# Side-chain recognition between a minibinder and an Encephalitozoon cuniculi protein

The target was the uncharacterized protein ECU10_0060/ECU11_2080i from Encephalitozoon cuniculi.

Target sequence: MRYLELGCISKTNKLFQKLQDLNPLLNIEIEAYSCKSSRRQRGRFVEKPLGYLLSALELRFPDYDFCGESWGSFRRKTLAEVLNEMTYSISTTHKNSDDVKEFVGFLEVILHRSVSLGGCEIFSYENRMGPFEDCLWYFSFLFFNKKQRRVVMLNAFMSRS

Starting minibinder sequence: KLTEEELQIQLEIADLLLELIEEHQKEKKEDPNLFGGALSEEVYEKWKKARVRILRAQAELRRQ

Here is the predicted structure of the unmutated complex.
Amino acid sequence: MRYLELGCISKTNKLFQKLQDLNPLLNIEIEAYSCKSSRRQRGRFVEKPLGYLLSALELRFPDYDFCGESWGSFRRKTLAEVLNEMTYSISTTHKNSDDVKEFVGFLEVILHRSVSLGGCEIFSYENRMGPFEDCLWYFSFLFFNKKQRRVVMLNAFMSRS
Amino acid sequence: KLTEEELQIQLEIADLLLELIEEHQKEKKEDPNLFGGALSEEVYEKWKKARVRILRAQAELRRQ
């Protein structure tokens, strides 16, 4: 797997950086990855798409070890569940509900332009480790489209202190 | 009350969204089965209205 450079992702991450400059505890990013047909991961066979999900996390967070992760660290989600969970998490630290709804609407548009969502299997990484270990809230969503051979990963967390 | 910097970021978000929705609508003319419910004309008009509100807020802030 390797980073896939998309214009919409590039532009979005520039805006995310501006948000983080104003809100230093916020960490938010989106990345796209091109999937290759290899099934071998870390010297063992790993079922697709689990191998792709782990590779995306490893590429993004190279200082952290994901070797022990399995399907137990992931939950399958619908797009509606993703949007609701993002709204809930962000609302924990941002009180203006209209602003939160607009921002989640923005994220939904970006997702639609980054991958064909109608063909996606959607996963939530639900393990507080690595960059997510000590935060007020986080989400890590992975969108796998088999036909496009693409994973899009949307990560956000609010640091403590 | 939003600062000038916050309003500018909101404007840039609105502009990016309008650009992306326009691109999608062009692509949908060539592939009518293209998925993208969140990229509808209704969502486009909502963000056009939001952009106008942001521009008005910037103008008002600059008069102070």

All structures and binding outcomes described here came from computation, and none was measured in an experiment.

## I to Y at position 9, F to L at position 35

In the starting design, the initial baseline, I9 of the first helix lay against target K18, L19 and L22, while loop residue F35 met target H112, L117 and G118. Mutating both gave a predicted loss of binding.

Y9 kept its partners and added target L15, but L35 held no lasting contact. The detached loop residue was a plausible cause, although the bulkier tyrosine may have contributed.

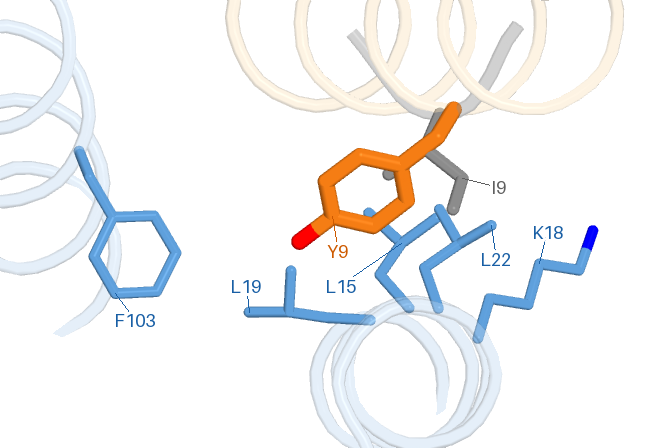
I to Y at position 9 beside target L15, K18, L19 and L22, with the old side chain gray, the new one orange and target residues blue. The close-ups each come from a single predicted structure, whose polar contacts are dashed; some don't hold up in repeat predictions, and the text doesn't count them.

## E to Y at position 19

Binder E19, in the first helix, formed a salt bridge with target K11. Tyrosine here was predicted to diminish binding, though with some doubt.

Y19 only grazed that lysine, and the bridge from binder E23 to target R113 also disappeared. A neutral ring was probably a poor substitute for a complementary charge.

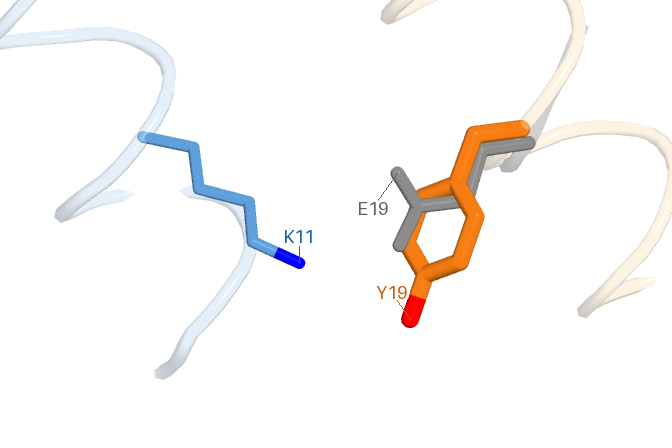
E to Y at position 19, with target K11.

## G to N at position 36, L to Q at position 39

In the binder's loop, G36 brushed target H112, and L39 rested on target V109, H112 and R113. This candidate came out as a predicted loss.

N36 hydrogen-bonded to target H112, but both Q39 and binder F35 lost touch with that histidine. The new bond may not have repaid the cost of placing a polar amide against the target's nonpolar V109.

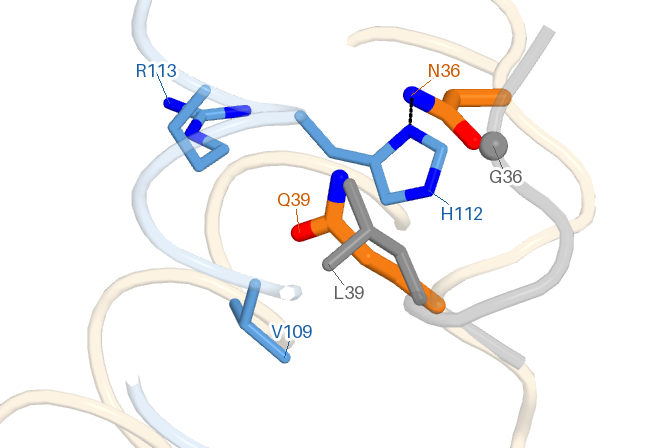
L to Q at position 39 and G to N at position 36, with target V109, H112 and R113.

## E to W at position 27, F to T at position 35

E27, in the binder's first helix, paired with target R113, while binder F35 covered target H112, L117 and G118. Replacing both left predicted binding about the same, and the baseline stood.

W27 lay against target H112 and R113, T35 made no stable contact, and the binder shifted on the target. The tryptophan may have made up for the missing phenyl ring, but the shift blurred the comparison.

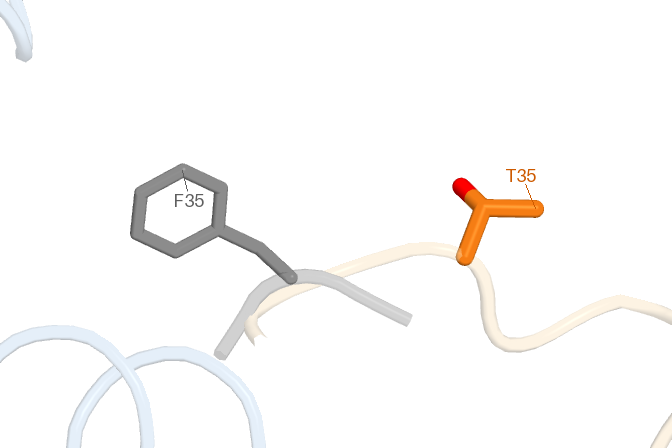
F to T at position 35, with the old binder overlaid on the new pose and no target residue near enough to draw.

## A to R at position 38

The binder's loop residue A38 sat against target E108 and H112. With arginine came a slight predicted loss.

R38 formed a salt bridge with the glutamate but no longer touched the histidine. The charge pair perhaps returned too little for the cost of desolvating and ordering a long side chain.

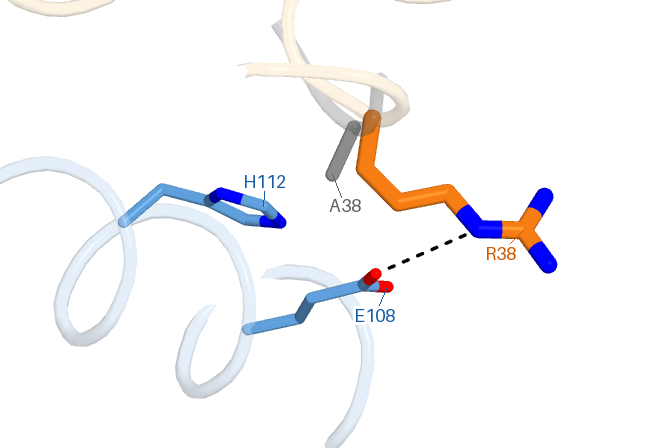
A to R at position 38, with target E108 and H112.

## I to M at position 13

I13, in the binder's first helix, contacted target F106. Methionine was predicted to boost binding, and this candidate became the baseline.

M13 reached both F103 and F106 of the target. Packing also spread elsewhere: binder L17, I21 and W47 gained target I110, V109 and F106, respectively. Isoleucine branches right beside the backbone, and removing that branch may have let the helix settle more closely on this hydrophobic patch.

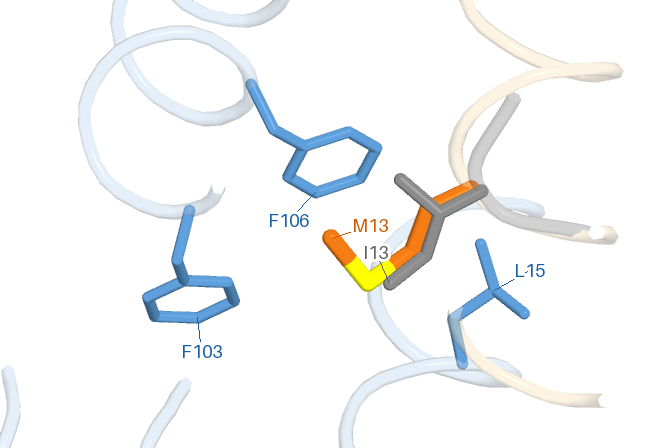
I to M at position 13, with target L15, F103 and F106.

## L to M at position 17, E to W at position 27

Along the first helix, L17 nestled among target F106, V109 and I110, and E27 bridged to target R113. The two mutations produced a large predicted loss.

M17 kept the same partners, whereas W27 gave up the salt bridge and found nothing lasting in its place. Binder M13 also lost target F103. Disturbed central packing and a missing charge pair may have compounded each other.

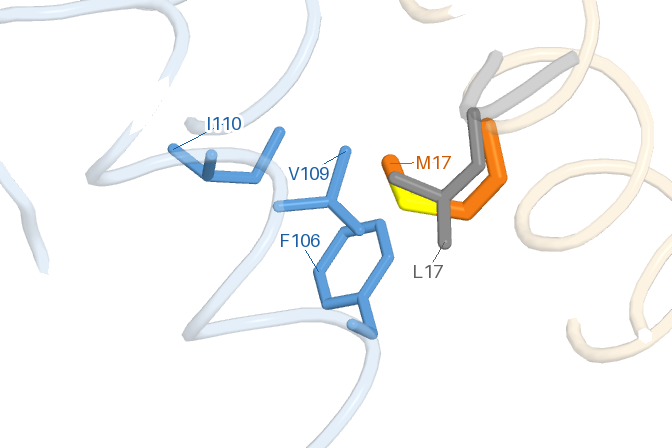
L to M at position 17, with target F106, V109 and I110.

## F to D at position 35, W to F at position 47

In this baseline, binder F35 touched only target G118, while W47 of the second helix spanned target E102, G105 and F106. The candidate was predicted to diminish binding slightly.

D35 hydrogen-bonded to the target backbone at L117 and G118, but F47 scarcely reached the tryptophan's former partners. The smaller ring probably cost more than the new bonds supplied, though neither mutation was tried alone.

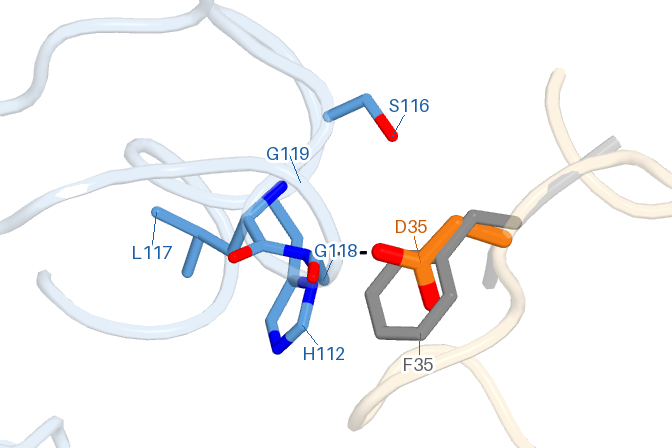
F to D at position 35, with target H112 and S116 through G119.

## L to K at position 2, F to E at position 35

Near the binder's N terminus, L2 made only glancing contact with target D99, and binder F35 again lay on target G118. A slight predicted gain followed, so both mutations entered the baseline.

K2 formed a salt bridge with target D99, and E35 hydrogen-bonded to target S116 and the backbone of G118. Both mutations gave polar target groups a polar partner, and either could have supplied the benefit.

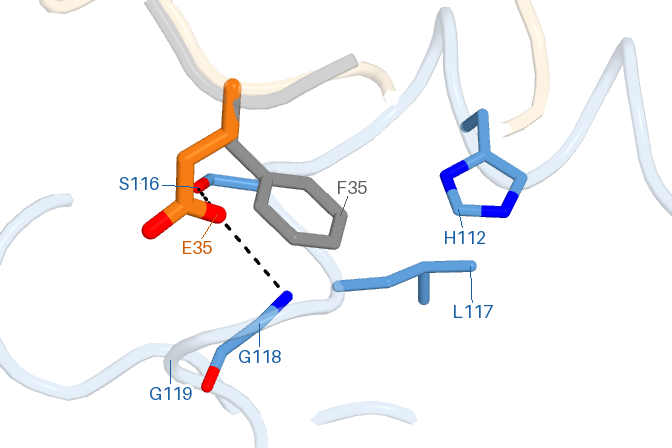
F to E at position 35, with target H112 and S116 through G119.

## L to I at position 20, A to I at position 50

L20 of the first helix leaned on target C8 and R113, while A50 of the second hardly reached target E102. Isoleucine at both sites made no appreciable difference to predicted binding, and the pair was not retained.

I20 kept the arginine but lost the cysteine, and I50 settled against the glutamate. The effects may have cancelled, or both may have been small.

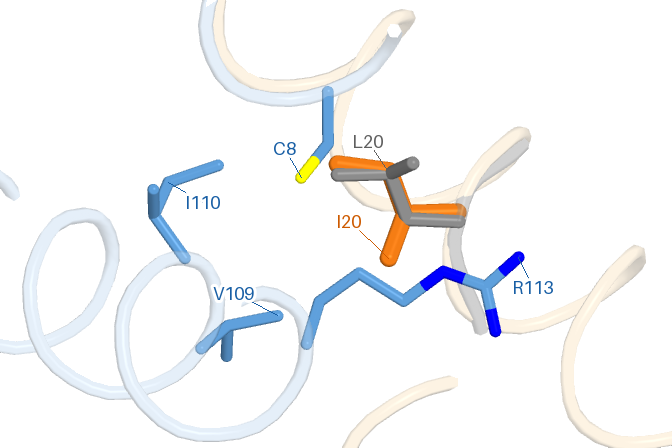
L to I at position 20, with target C8, V109, I110 and R113.

## L to I at position 20, L to N at position 39

The same mutation of binder L20, beside target C8 and R113, was now combined with one at binder L39, which contacted target V109, H112 and R113. Together they were predicted to diminish binding.

I20 again lost the cysteine, N39 had no persistent partner, and binder E35 lost its hydrogen bond to target S116. Since I20 had appeared in a neutral candidate, removal of the loop's hydrophobic leucine was the likelier cause.

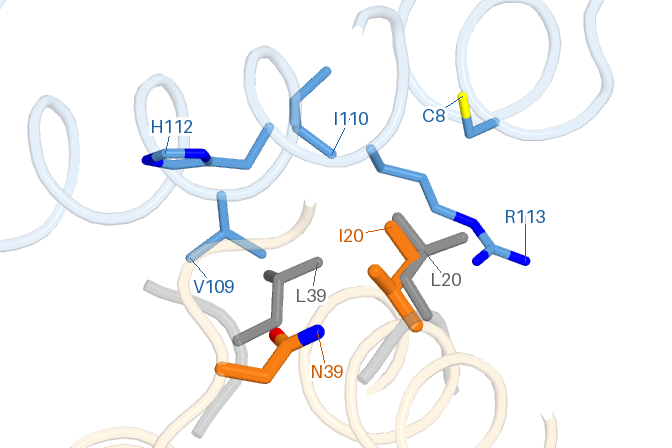
L to I at position 20 and L to N at position 39, with target C8, V109, H112 and R113.

## K to P at position 2, L to V at position 17

Binder K2 was paired with target D99, and binder L17 touched target F106, V109 and I110. Predicted binding held roughly level after these mutations, leaving the baseline unchanged.

P2 lost the salt bridge and V17 fell short of target I110, while binder A38 gained contact with target E108 and a backbone hydrogen bond to target H112. Those additions may have compensated, and a smaller branched residue seemed tolerable at position 17.

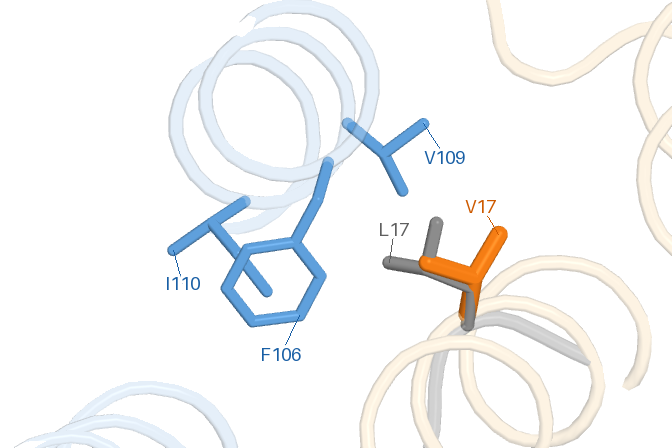
L to V at position 17, with target F106, V109 and I110.

## L to M at position 17

This candidate changed only binder L17, at its seat among target F106, V109 and I110. The result was a predicted loss.

M17 touched the same residues, so its own contacts did not explain the outcome, although binder E12 and L16 both lost target L15. The site may favor a compact, branched side chain over a longer, flexible one. Methionine thus probably contributed to the earlier large loss alongside W27.

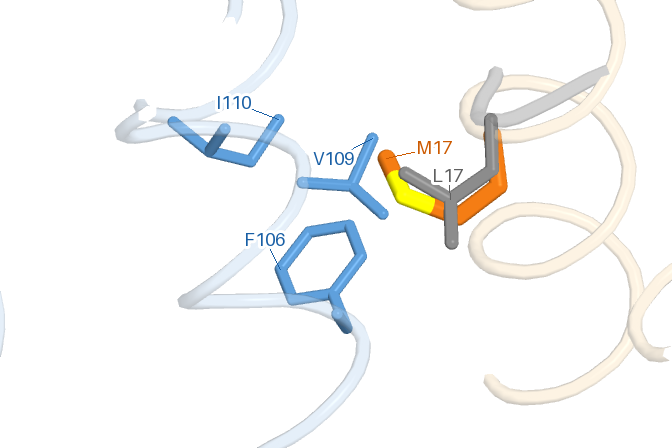
L to M at position 17, with target F106, V109 and I110.

## G to T at position 36, A to I at position 50

Binder G36 had no regular target partner, and binder A50 lay at the edge of target E102. Mutating the two yielded a predicted gain, and both were carried forward.

I50 pressed against the glutamate, while T36 still made no lasting contact. Binder A38 gained target E108 and V109, and binder H24 hydrogen-bonded to target R113. Threonine may have restrained the loop in a useful shape as isoleucine added packing, but their shares could not be separated.

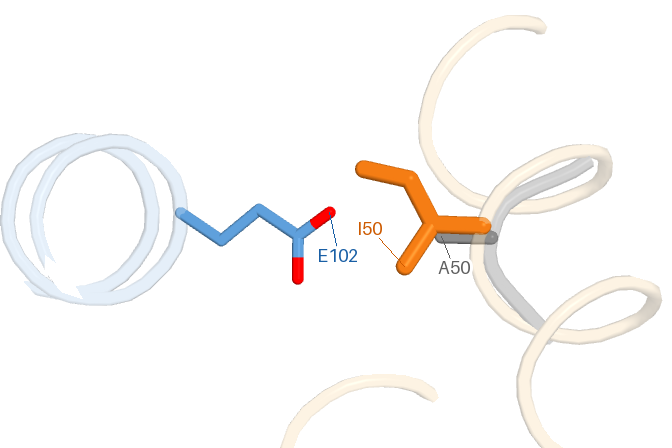
A to I at position 50, with target E102.

## E to Y at position 12, L to I at position 39

E12 of the first helix touched target L15 and bridged to target K18, while binder L39 lay on target V109, H112 and R113. These mutations were predicted to diminish binding.

Both new residues kept the same neighbors, but Y12 could not form the salt bridge. Binder L16, L17 and L20 also lost target L15, I110 and R113, respectively. The missing charge, the altered branching at position 39, or both may have unsettled the helix.

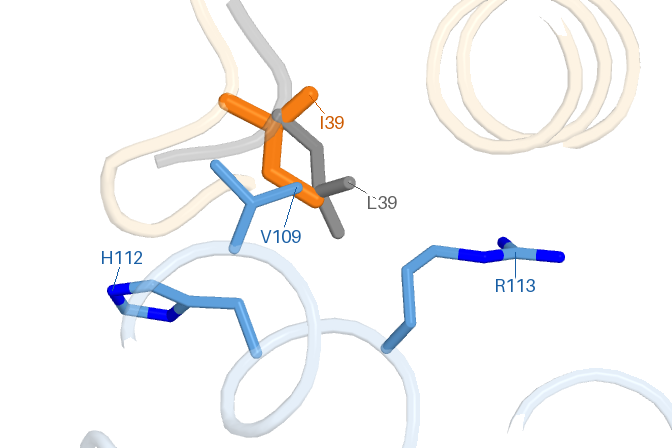
L to I at position 39, with target V109, H112 and R113.

## M to A at position 13

Binder M13 spanned target F103 and F106. Trimming it to alanine had little effect on predicted binding, and methionine stayed in the baseline.

A13 retained only target F106, while binder I21 gained target V109. The contact with target F103 therefore seemed dispensable, suggesting that methionine's earlier advantage owed more to removing isoleucine's branch than to a longer reach.

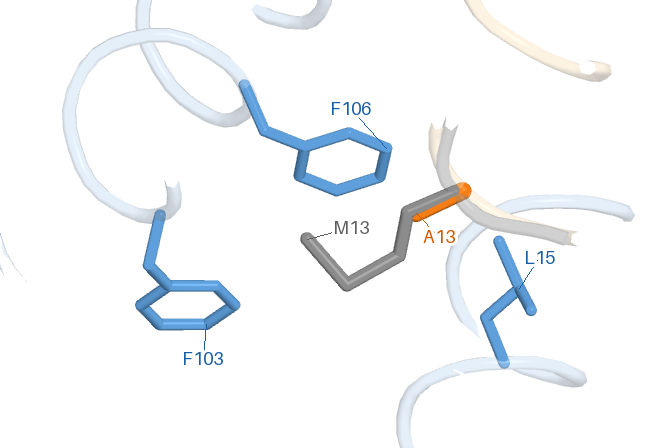
M to A at position 13, with target L15, F103 and F106.

## I to L at position 50

Binder I50 rested against target E102. Leucine brought neither a clear predicted gain nor a loss, so isoleucine remained.

L50 touched the same glutamate, which exchanged its salt bridge with binder R53 for a hydrogen bond with binder Q10. Either aliphatic shape apparently served here.

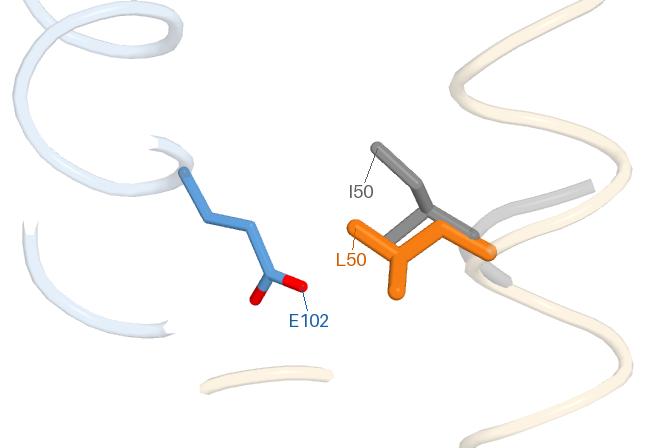
I to L at position 50, with target E102.

## The final design

The best design overall carried L to K at position 2, I to M at position 13, F to E at position 35, G to T at position 36 and A to I at position 50. It showed a large predicted gain over the start, and its interface was modelled with confidence.

Final sequence: KKTEEELQIQLEMADLLLELIEEHQKEKKEDPNLETGALSEEVYEKWKKIRVRILRAQAELRRQ

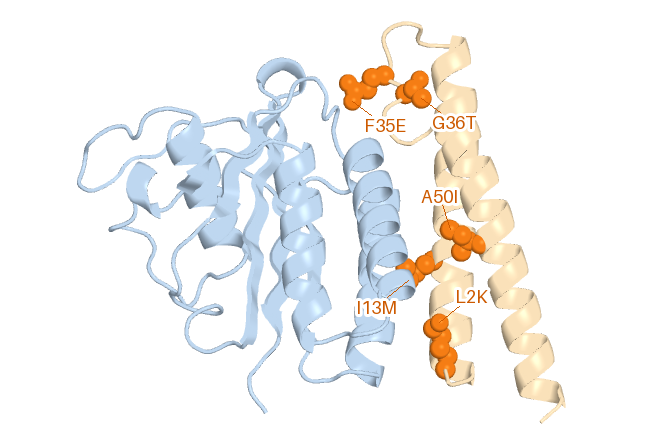
The whole final complex, with the target pale blue, the binder pale orange and the side chains that differ from the start as orange spheres.

## What the predictions favored for this target

The predictions favored a hydrophobic stripe on the binder's first helix, where I9, M13, L16, L17 and L20 met a target surface that included L15, L22, F106, V109 and I110. Position 13 did better with methionine than isoleucine and also accepted alanine. Position 17 suited leucine and tolerated valine in a double mutation. Flanking glutamates at binder positions 12, 19, 23 and 27 complemented target K18, K11 and R113.

In the binder's loop, the favored arrangement had leucine at 39 against target V109, H112 and R113, a small alanine at 38, and glutamate at 35 bonding to target S116 through G118. On the second helix, the large ring of W47 covered target E102 and F106, with isoleucine or leucine at 50 also meeting that glutamate. The gains from binder K2 with E35, and from T36 with I50, were established only as pairs.

The clearest mutation to avoid was methionine at 17, with weaker evidence against arginine at 38 and tyrosine at 19. Every replacement of binder L39 accompanied a predicted loss, as did tyrosine at 9 or 12 and, slightly, phenylalanine at 47, although each was tested alongside another mutation.